# A nanobody against a helical face of FliJ

The surface covered in this example lay on helices of the flagellar protein FliJ from Aquisalimonas, where glutamines and charged residues sat among hydrophobic side chains. The binder was a nanobody of 124 residues.

Target sequence: MSRLKRLQTVEGVMGDKADRAAREFGRVQEQLQQEQQRLEQLQQFRAEYQGRLTGDASEPMDAFRLRDFNAFILRIDAAIEQQRGQIREVEQKLERARAQWNEERTRADALGKVVDQERQTEARREQKREQSQADELAARMFAHRRNRP

Starting nanobody: QVQLQESGGGLVQAGGSLRLSCATSTHPFSRYAVAWFRQAPGKEREFVAVLSGSGSRTDYANSVKNRFTISRDNAKNTVYLQMNSLKPEDTAVYYCAALRGNYILYQEGLYPNWGQGTQVTVSS

Modelled complex:
Amino acid sequence: MSRLKRLQTVEGVMGDKADRAAREFGRVQEQLQQEQQRLEQLQQFRAEYQGRLTGDASEPMDAFRLRDFNAFILRIDAAIEQQRGQIREVEQKLERARAQWNEERTRADALGKVVDQERQTEARREQKREQSQADELAARMFAHRRNRP
Amino acid sequence: QVQLQESGGGLVQAGGSLRLSCATSTHPFSRYAVAWFRQAPGKEREFVAVLSGSGSRTDYANSVKNRFTISRDNAKNTVYLQMNSLKPEDTAVYYCAALRGNYILYQEGLYPNWGQGTQVTVSS
């Protein structure tokens, strides 16, 4: 197996690795978008729930209702903080996936240059062999003509 | 106090289907957001699906999208979870939960009303 064929085989494997890394990066991007949407829905829920306290002047809030209302607001705020933590974790995962994709793409690009250089070297070697064969043939033909009677 | 009752669980082969029901006799579901959660052995309870109080909005966990469908029949005061193309990893106890209002919420801690759960087992 020639060096060029061996390098082309490795080039294919590296290309596959780069493709898988790109797909993982895309998957994590989608995950982040979903987690951000969930945070927005929690924030909207909190705003609507708090608006019920401030917007209903016809029913004054007694101490038991206010205590229950405030307790539930605290639960919503805890859920928001938990969701923010989840977003931070997915953001870290995204940065790792981006780094992995960049690394695999850089390796694939570098190998492609090595393959290109080897292809050029093989082409030059073939060109030299063809010229040498043509020169040898011409020399034999010339020497044969001179030795004729 | 809302009392919820799940039904429809059981044993099914991979690739099969089940329909879970969540019903109440004490309150009309027409003003309640209803969500399904599941808990596999040794794992934390996880979100599966949710239907807003008006019924106009739904959402699903990524692992069940395009396979599970949540719906409501107001005449029967029942919410359904249609589970198609079941996989062994869907094996879990499934719980329904309800919260009054027209919301889409994913966090189990925000739901005050829960059923007892129904077992779903998917064999390979």
């Amino acid at each position: 197996m020639s060096r060029l064929k061996r390098l082309q085989t490795v080039e294919g494997v590296m290309g596959d690795k780069a493709d898988r890394a790109a797909r993982e990066f895309g998957r994590v991007q989608e995950q982040l978008q979903q987690e951000q949407q969930r945070l927005e829905q929690l924030q909207q829920f909190r705003a609507e729930y708090q608006g019920r306290l401030t917007g209903d002047a016809s029913e004054p809030m007694d101490a038991f209702r206010l205590r229950d209302f405030n307790a539930f607001i605290l639960r919503i705020d805890a859920a928001i903080e938990q969701q923010r933590g989840q977003i931070r974790e997915v953001e870290q995962k995204l940065e790792r996936a981006r780094a992995q994709w960049n690394e695999e793409r850089t390796r694939a690009d570098a190998l492609g240059k090595v393959v290109d250089q080897e292809r050029q070297t093989e082409a030059r070697r073939e060109q030299k062999r063809e010229q040498s064969q043509a020169d040898e043939l011409a020399a034999r033909m010339f020497a044969h003509r001179r030795n004729r009677p | 106090q809302v009392q919820l009752q799940e039904s429809g669980g059981g044993l099914v082969q991979a690739g099969g289907s089940l329909r879970l029901s969540c019903a109440t006799s004490t309150h009309p579901f027409s003003r309640y957001a209803v969500a399904w959660f599941r808990q596999a052995p040794g794992k934390e309870r996880e979100f599966v699906a949710v239907l807003s109080g008006s019924g106009s909005r739904t959402d699903y966990a990524n692992s069940v999208k395009n396979r599970f469908t949540i719906s409501r029949d107001n005449a029967k005061n029942t919410v359904y979870l249609q589970m198609n193309s079941l996989k062994p990893e869907d094996t879990a106890v499934y719980y329904c939960a309800a919260l009054r209002g027209n919301y889409i919420l994913y966090q189990e801690g925000l739901y005050p009303n829960w059923g007892q759960g129904t077992q779903v087992t998917v064999s390979s």

All structures and effects on binding were computational judgments, not measurements. Numbering ran sequentially along each chain, without an antibody scheme. Each candidate was compared with its parent sequence, the best design up to that point.

## The binder's CDR3 loop

The first candidate changed Leu105 to Trp in CDR3, the third binding loop. The starting nanobody could not be placed reliably on FliJ, so the leucine's contacts were unknown. The prediction was a loss in affinity. The variant's placement was also uncertain, leaving the loss unexplained.

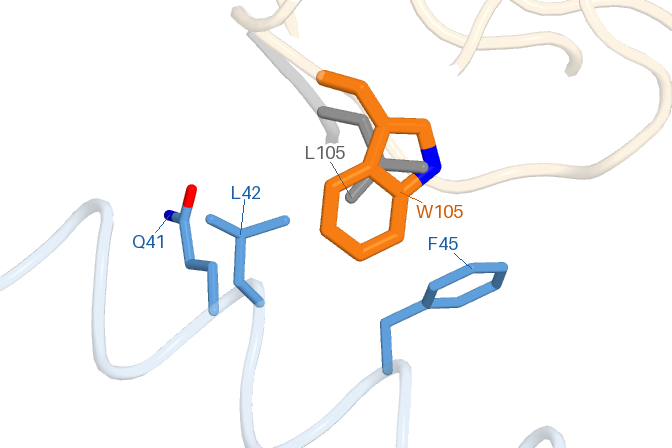
Leu105 to Trp near target Gln41, Leu42 and Phe45, with the old side chain gray, the new one orange and target residues blue. These views use one predicted model apiece and draw its polar contacts as dashes; the text goes by what most predictions agree on, which may be fewer bonds.

Ile104 to Leu moved a branch in the neighboring side chain, which likewise had no known partner. The substitution was computed to be roughly neutral for affinity and was not kept. No dependable binding mode emerged.

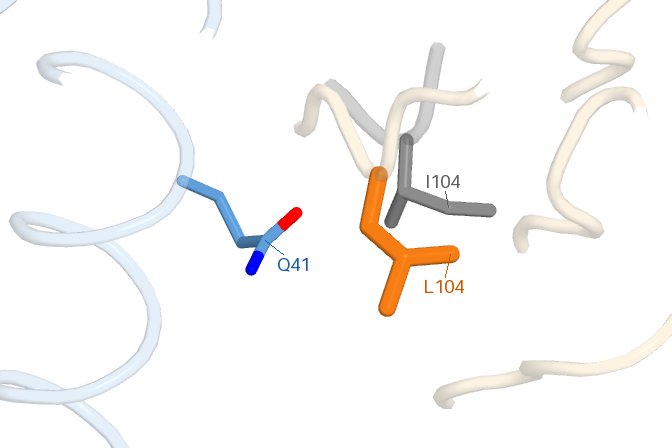
Ile104 to Leu beside target Gln41.

Tyr103 to Leu with Leu105 to Tyr exchanged an aromatic and an aliphatic residue in the unplaced loop. The complex was predicted to be less stable. Its geometry was too doubtful to supply a reason.

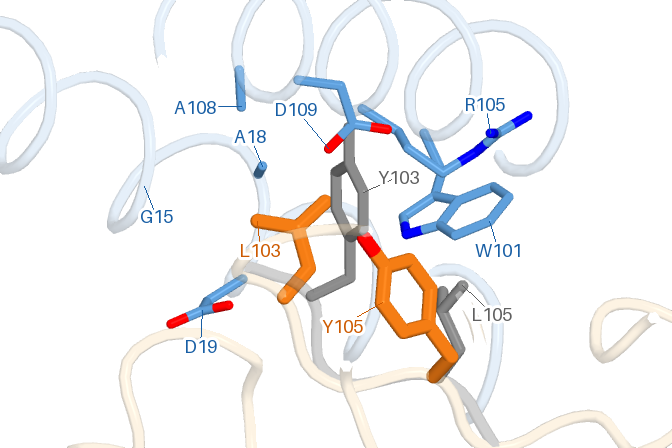
Tyr103 to Leu and Leu105 to Tyr, with the old binder laid onto the new pose near target Ala18, Asp19 and Trp101.

Tyr103 to Leu was next paired with Leu105 to Ala, shrinking the same residues. In the model, this disfavored binding. Again there were no trustworthy contacts to interpret.

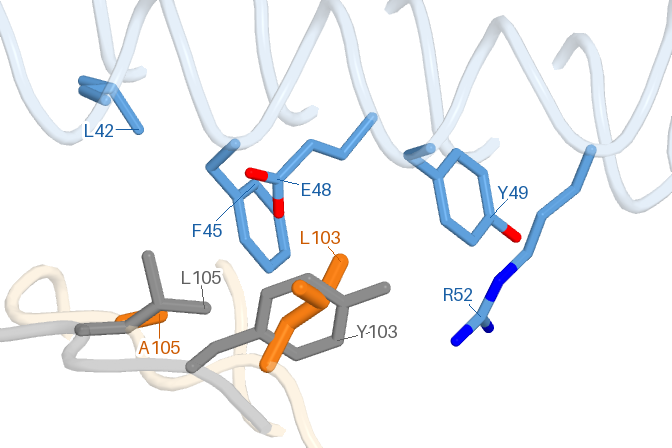
Tyr103 to Leu and Leu105 to Ala near target Leu42, Phe45 and Tyr49.

Tyr103 to Val came with Gly109 to Ser, also at positions without established contacts. This variant was expected to be far better able to bind, and it became the parent sequence. The nanobody now took a defined position: Val103 rested against target Gln44 and Phe45, and Ser109 formed a backbone hydrogen bond with target Arg75. A compact valine may have fitted the helix while serine restrained the loop, but their contributions could not be separated.

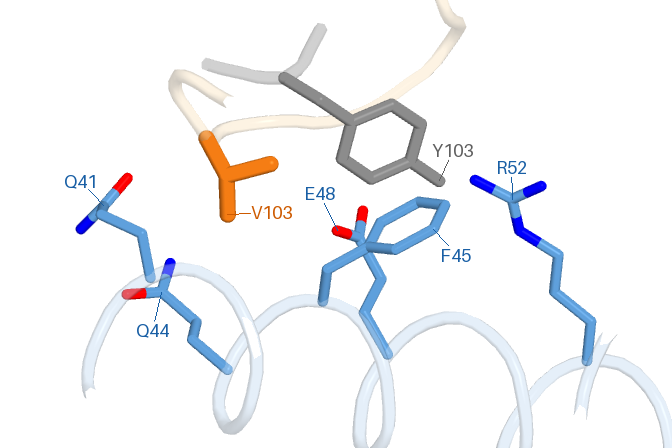
Tyr103 to Val near target Gln41, Gln44 and Phe45.

## The target face from Arg38 to Ala79

Gly101 to His and Val103 to Ser altered a glycine that grazed target Glu48 and Arg52 and the valine lying on Gln44 and Phe45. The variant was predicted to associate less readily. His101 and binder Leu110 gained contact with Phe45, but Ser103 found no lasting partner. Backbone hydrogen bonds from binder Arg100 to target Arg52 and binder Ile104 to target Gln41 disappeared, suggesting that the loop sat less securely.

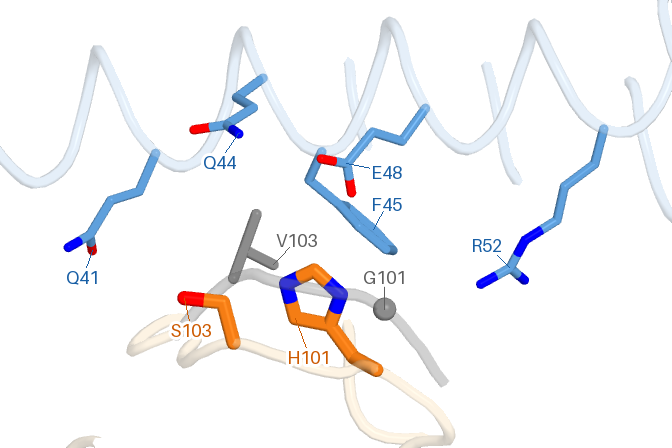
Val103 to Ser and Gly101 to His near target Gln44, Phe45 and Glu48.

Ile104 to Pro and Tyr106 to Arg replaced residues lying against target Gln41 and Arg38, respectively. Predicted affinity was about level, and the parent sequence stayed. Pro104, which lacks a backbone NH, lost the hydrogen bond and only brushed Gln41. Arg106 packed against Arg38 despite their shared charge, while binder Asp59 gained a salt bridge to Arg38 and Val103 reached Gln41. Gains and losses may have canceled.

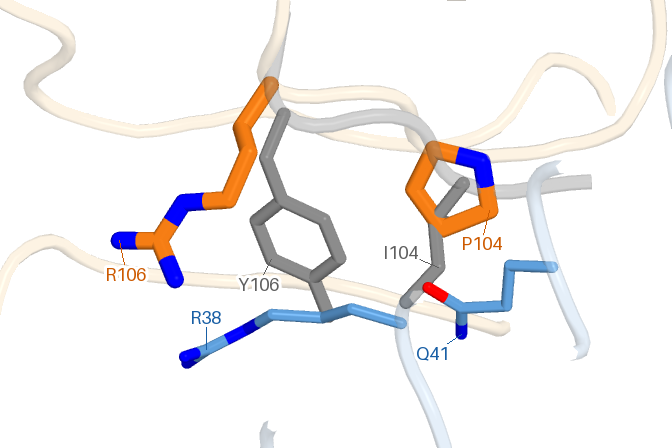
Tyr106 to Arg and Ile104 to Pro beside target Arg38 and Gln41.

Tyr106 to His and Leu110 to Phe changed the tyrosine on target Arg38 and a leucine nestled among target Phe72, Arg75, Ile76 and Ala79. The pair sharply reduced computed affinity, and the nanobody could no longer be placed with confidence. A rigid ring may have been too bulky for the leucine's site, although the histidine could also have been responsible.

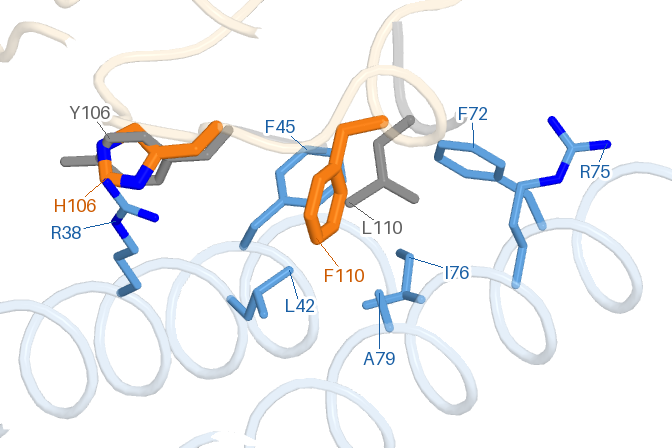
Leu110 to Phe and Tyr106 to His, laid onto the earlier pose near target Arg38, Phe72 and Ile76.

Arg57 to Pro in CDR2 accompanied Asn102 to Lys and Ser109 to Leu. Arg57 had hydrogen-bonded to target Gln41, Asn102 had skimmed Gln44 and Glu48, and Ser109 had held the backbone bond to Arg75. The modeled complex was less stable. Leu109 lay against target Arg75, Ala78 and Ala79, but Pro57 and Lys102 made no persistent contact. The binder shifted, gaining hydrogen bonds to target Gln34 and Gln83 that apparently did not compensate as its Leu99 left Phe45 and its Arg100 left Arg52.

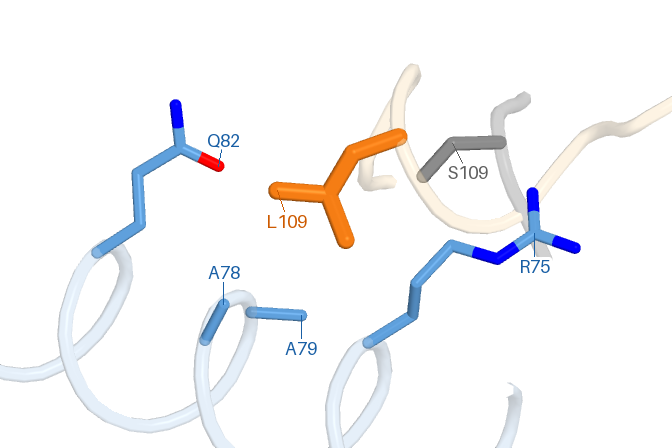
Ser109 to Leu near target Arg75, Ala78 and Ala79.

Arg100 to Glu, Asn102 to Phe and Val103 to Gly rewrote the segment that bonded to target Arg52, skimmed Glu48 and covered Gln44 and Phe45. Together they were calculated to disfavor binding strongly. Although opposite in charge to Arg52, Glu100 made no stable contact. Phe102 leaned on Arg52, Gly103 scarcely reached Phe45, and binder Ile104 and Leu105 came away from target Gln41. Lost packing and backbone bonds probably outweighed the new contacts and any relief of repulsion.

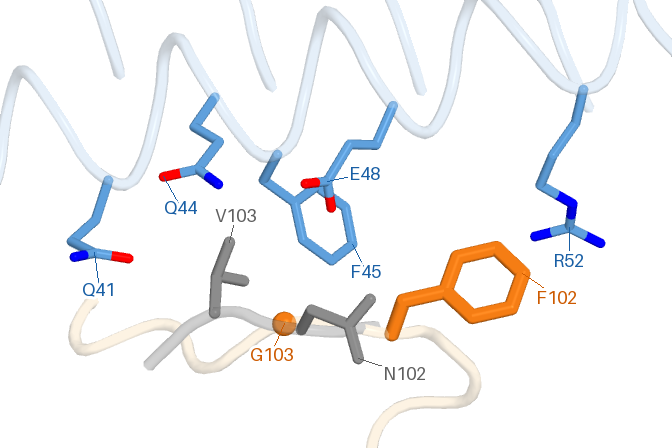
Val103 to Gly and Asn102 to Phe near target Phe45 and Arg52.

Val103 to Ile and Ser109 to Asp enlarged the residue on target Gln44 and Phe45 and put an acid beside Arg75. The variant was expected to be less able to bind. Both positions kept their contacts, but the backbone bonds to target Arg52 and Gln41 were lost. Either substitution might have nudged the loop out of alignment.

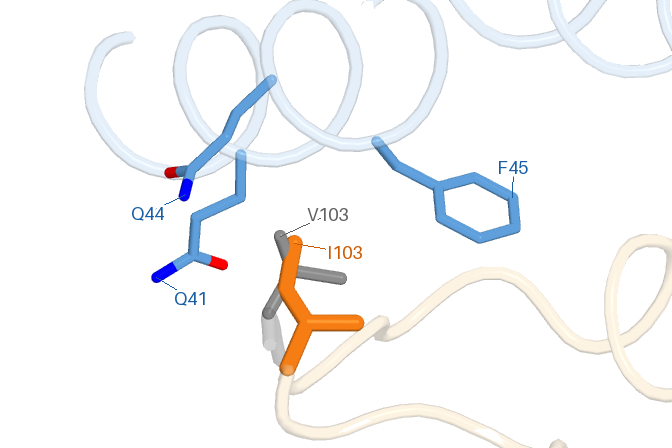
Val103 to Ile near target Gln41, Gln44 and Phae45.

Val103 to Met and Ser109 to Asp revisited those sites alongside Leu105 to Val, which shortened a side chain spanning target Gln41, Leu42 and Phe45. This candidate was predicted to associate far less readily. No reliable placement remained, so disrupted packing around Phe45 was only a possible cause.

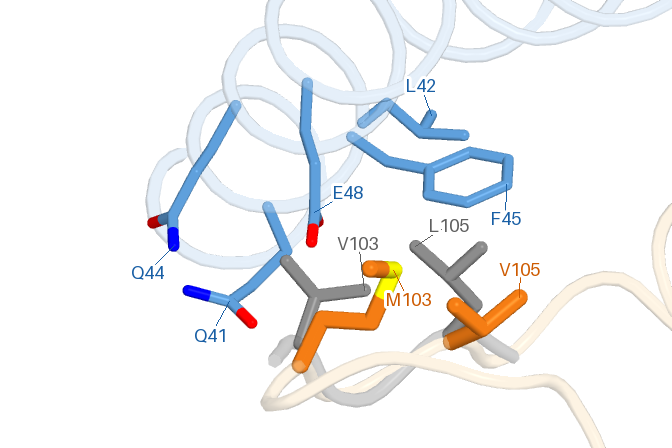
Val103 to Met and Leu105 to Val, laid onto the earlier pose near target Gln41, Leu42 and Phe45.

## The edge at target Arg75

Ser109 to Glu changed only the residue sharing a backbone bond with target Arg75. The binder showed a predicted gain in affinity and became the parent sequence. Glu109 kept the bond and added packing against Arg75. Its length and negative charge plausibly suited the arginine, although no salt bridge was seen.

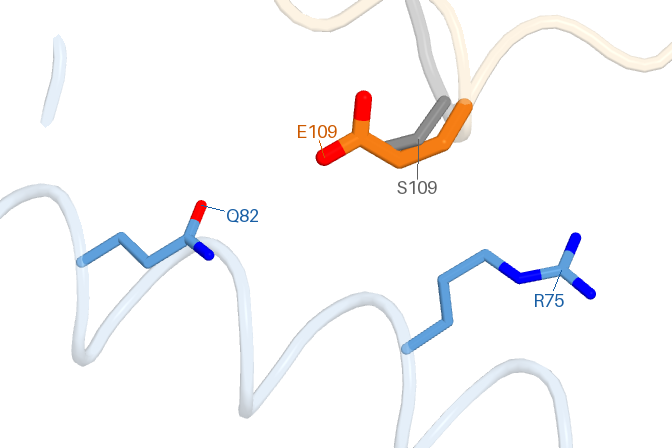
Ser109 to Glu beside target Arg75 and Gln82.

Glu109 to Arg then reversed the charge lying against target Arg75. The substitution greatly reduced modeled affinity. Arg109 retained the backbone bond but packed on target Ala78 and Ala79 and hydrogen-bonded to Gln82. Despite further new contacts, binder Leu99 lost Phe45 and Arg100 lost Arg52. Repulsion from Arg75 may have redirected the side chain and pulled the loop with it.

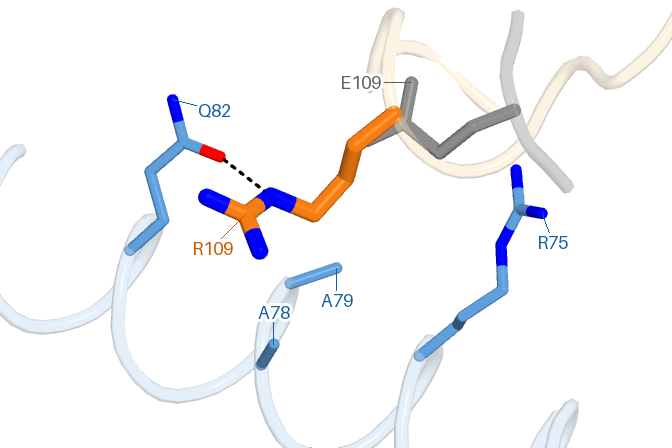
Glu109 to Arg near target Arg75, Ala79 and Gln82.

## The polar strip of target Arg38, Gln41 and Gln44

Asn102 to Asp, Ile104 to Val and Tyr106 to Arg changed residues that had, respectively, skimmed target Gln44 and Glu48, bonded to Gln41 and rested on Arg38. The complex was predicted to be more stable, and the substitutions were kept. Asp102 gained a backbone hydrogen bond to Gln44, and Val104 preserved both bonding and packing at Gln41. Arg106 lay against the like-charged Arg38, and the salt bridge from binder Asp59 appeared again. Gaining that bridge without sacrificing the Gln41 bond may have distinguished this candidate from the Pro104 variant, though no substitution was tested alone.

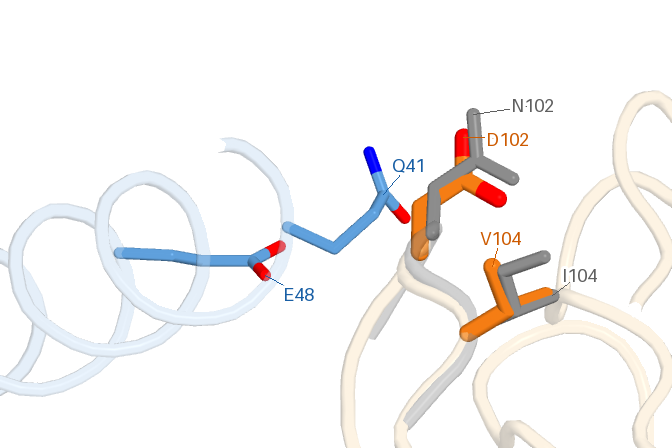
Ile104 to Val and Asn102 to Asp near target Gln41 and Glu48.

## The whole interface

That candidate was the best overall, carrying Asn102 to Asp, Tyr103 to Val, Ile104 to Val, Tyr106 to Arg and Gly109 to Glu. Its predicted binding far surpassed that of the starting nanobody, with moderate confidence in the interface.

Final nanobody: QVQLQESGGGLVQAGGSLRLSCATSTHPFSRYAVAWFRQAPGKEREFVAVLSGSGSRTDYANSVKNRFTISRDNAKNTVYLQMNSLKPEDTAVYYCAALRGDVVLRQEELYPNWGQGTQVTVSS

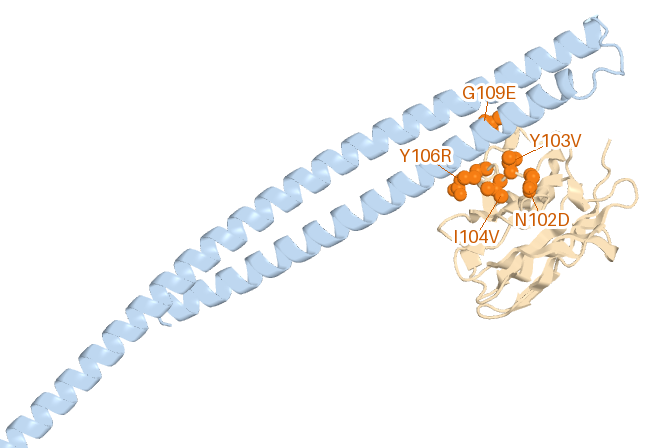
The final complex, with the target pale blue, the binder pale orange and side chains that differ from the start as orange spheres.

The predictions favored aliphatic binder side chains on the target's hydrophobic surface: Leu99, Val103 and Leu105 around Phe45, and Leu110 against Phe72 and Ile76. They also favored backbone hydrogen bonds from binder positions 100, 102, 104 and 109 to target Arg52, Gln44, Gln41 and Arg75, respectively. Glutamate was the preferred residue tried at 109, and target Arg38 was met by binder Asp59 together with Arg106.

The clearest thing to avoid was arginine at 109. Candidates that replaced Val103 with smaller or larger residues, or altered Leu105 or Leu110, also fared worse in the predictions, though most carried other substitutions. New contacts at the margins did not make up for losing the loop's backbone bonds to the target.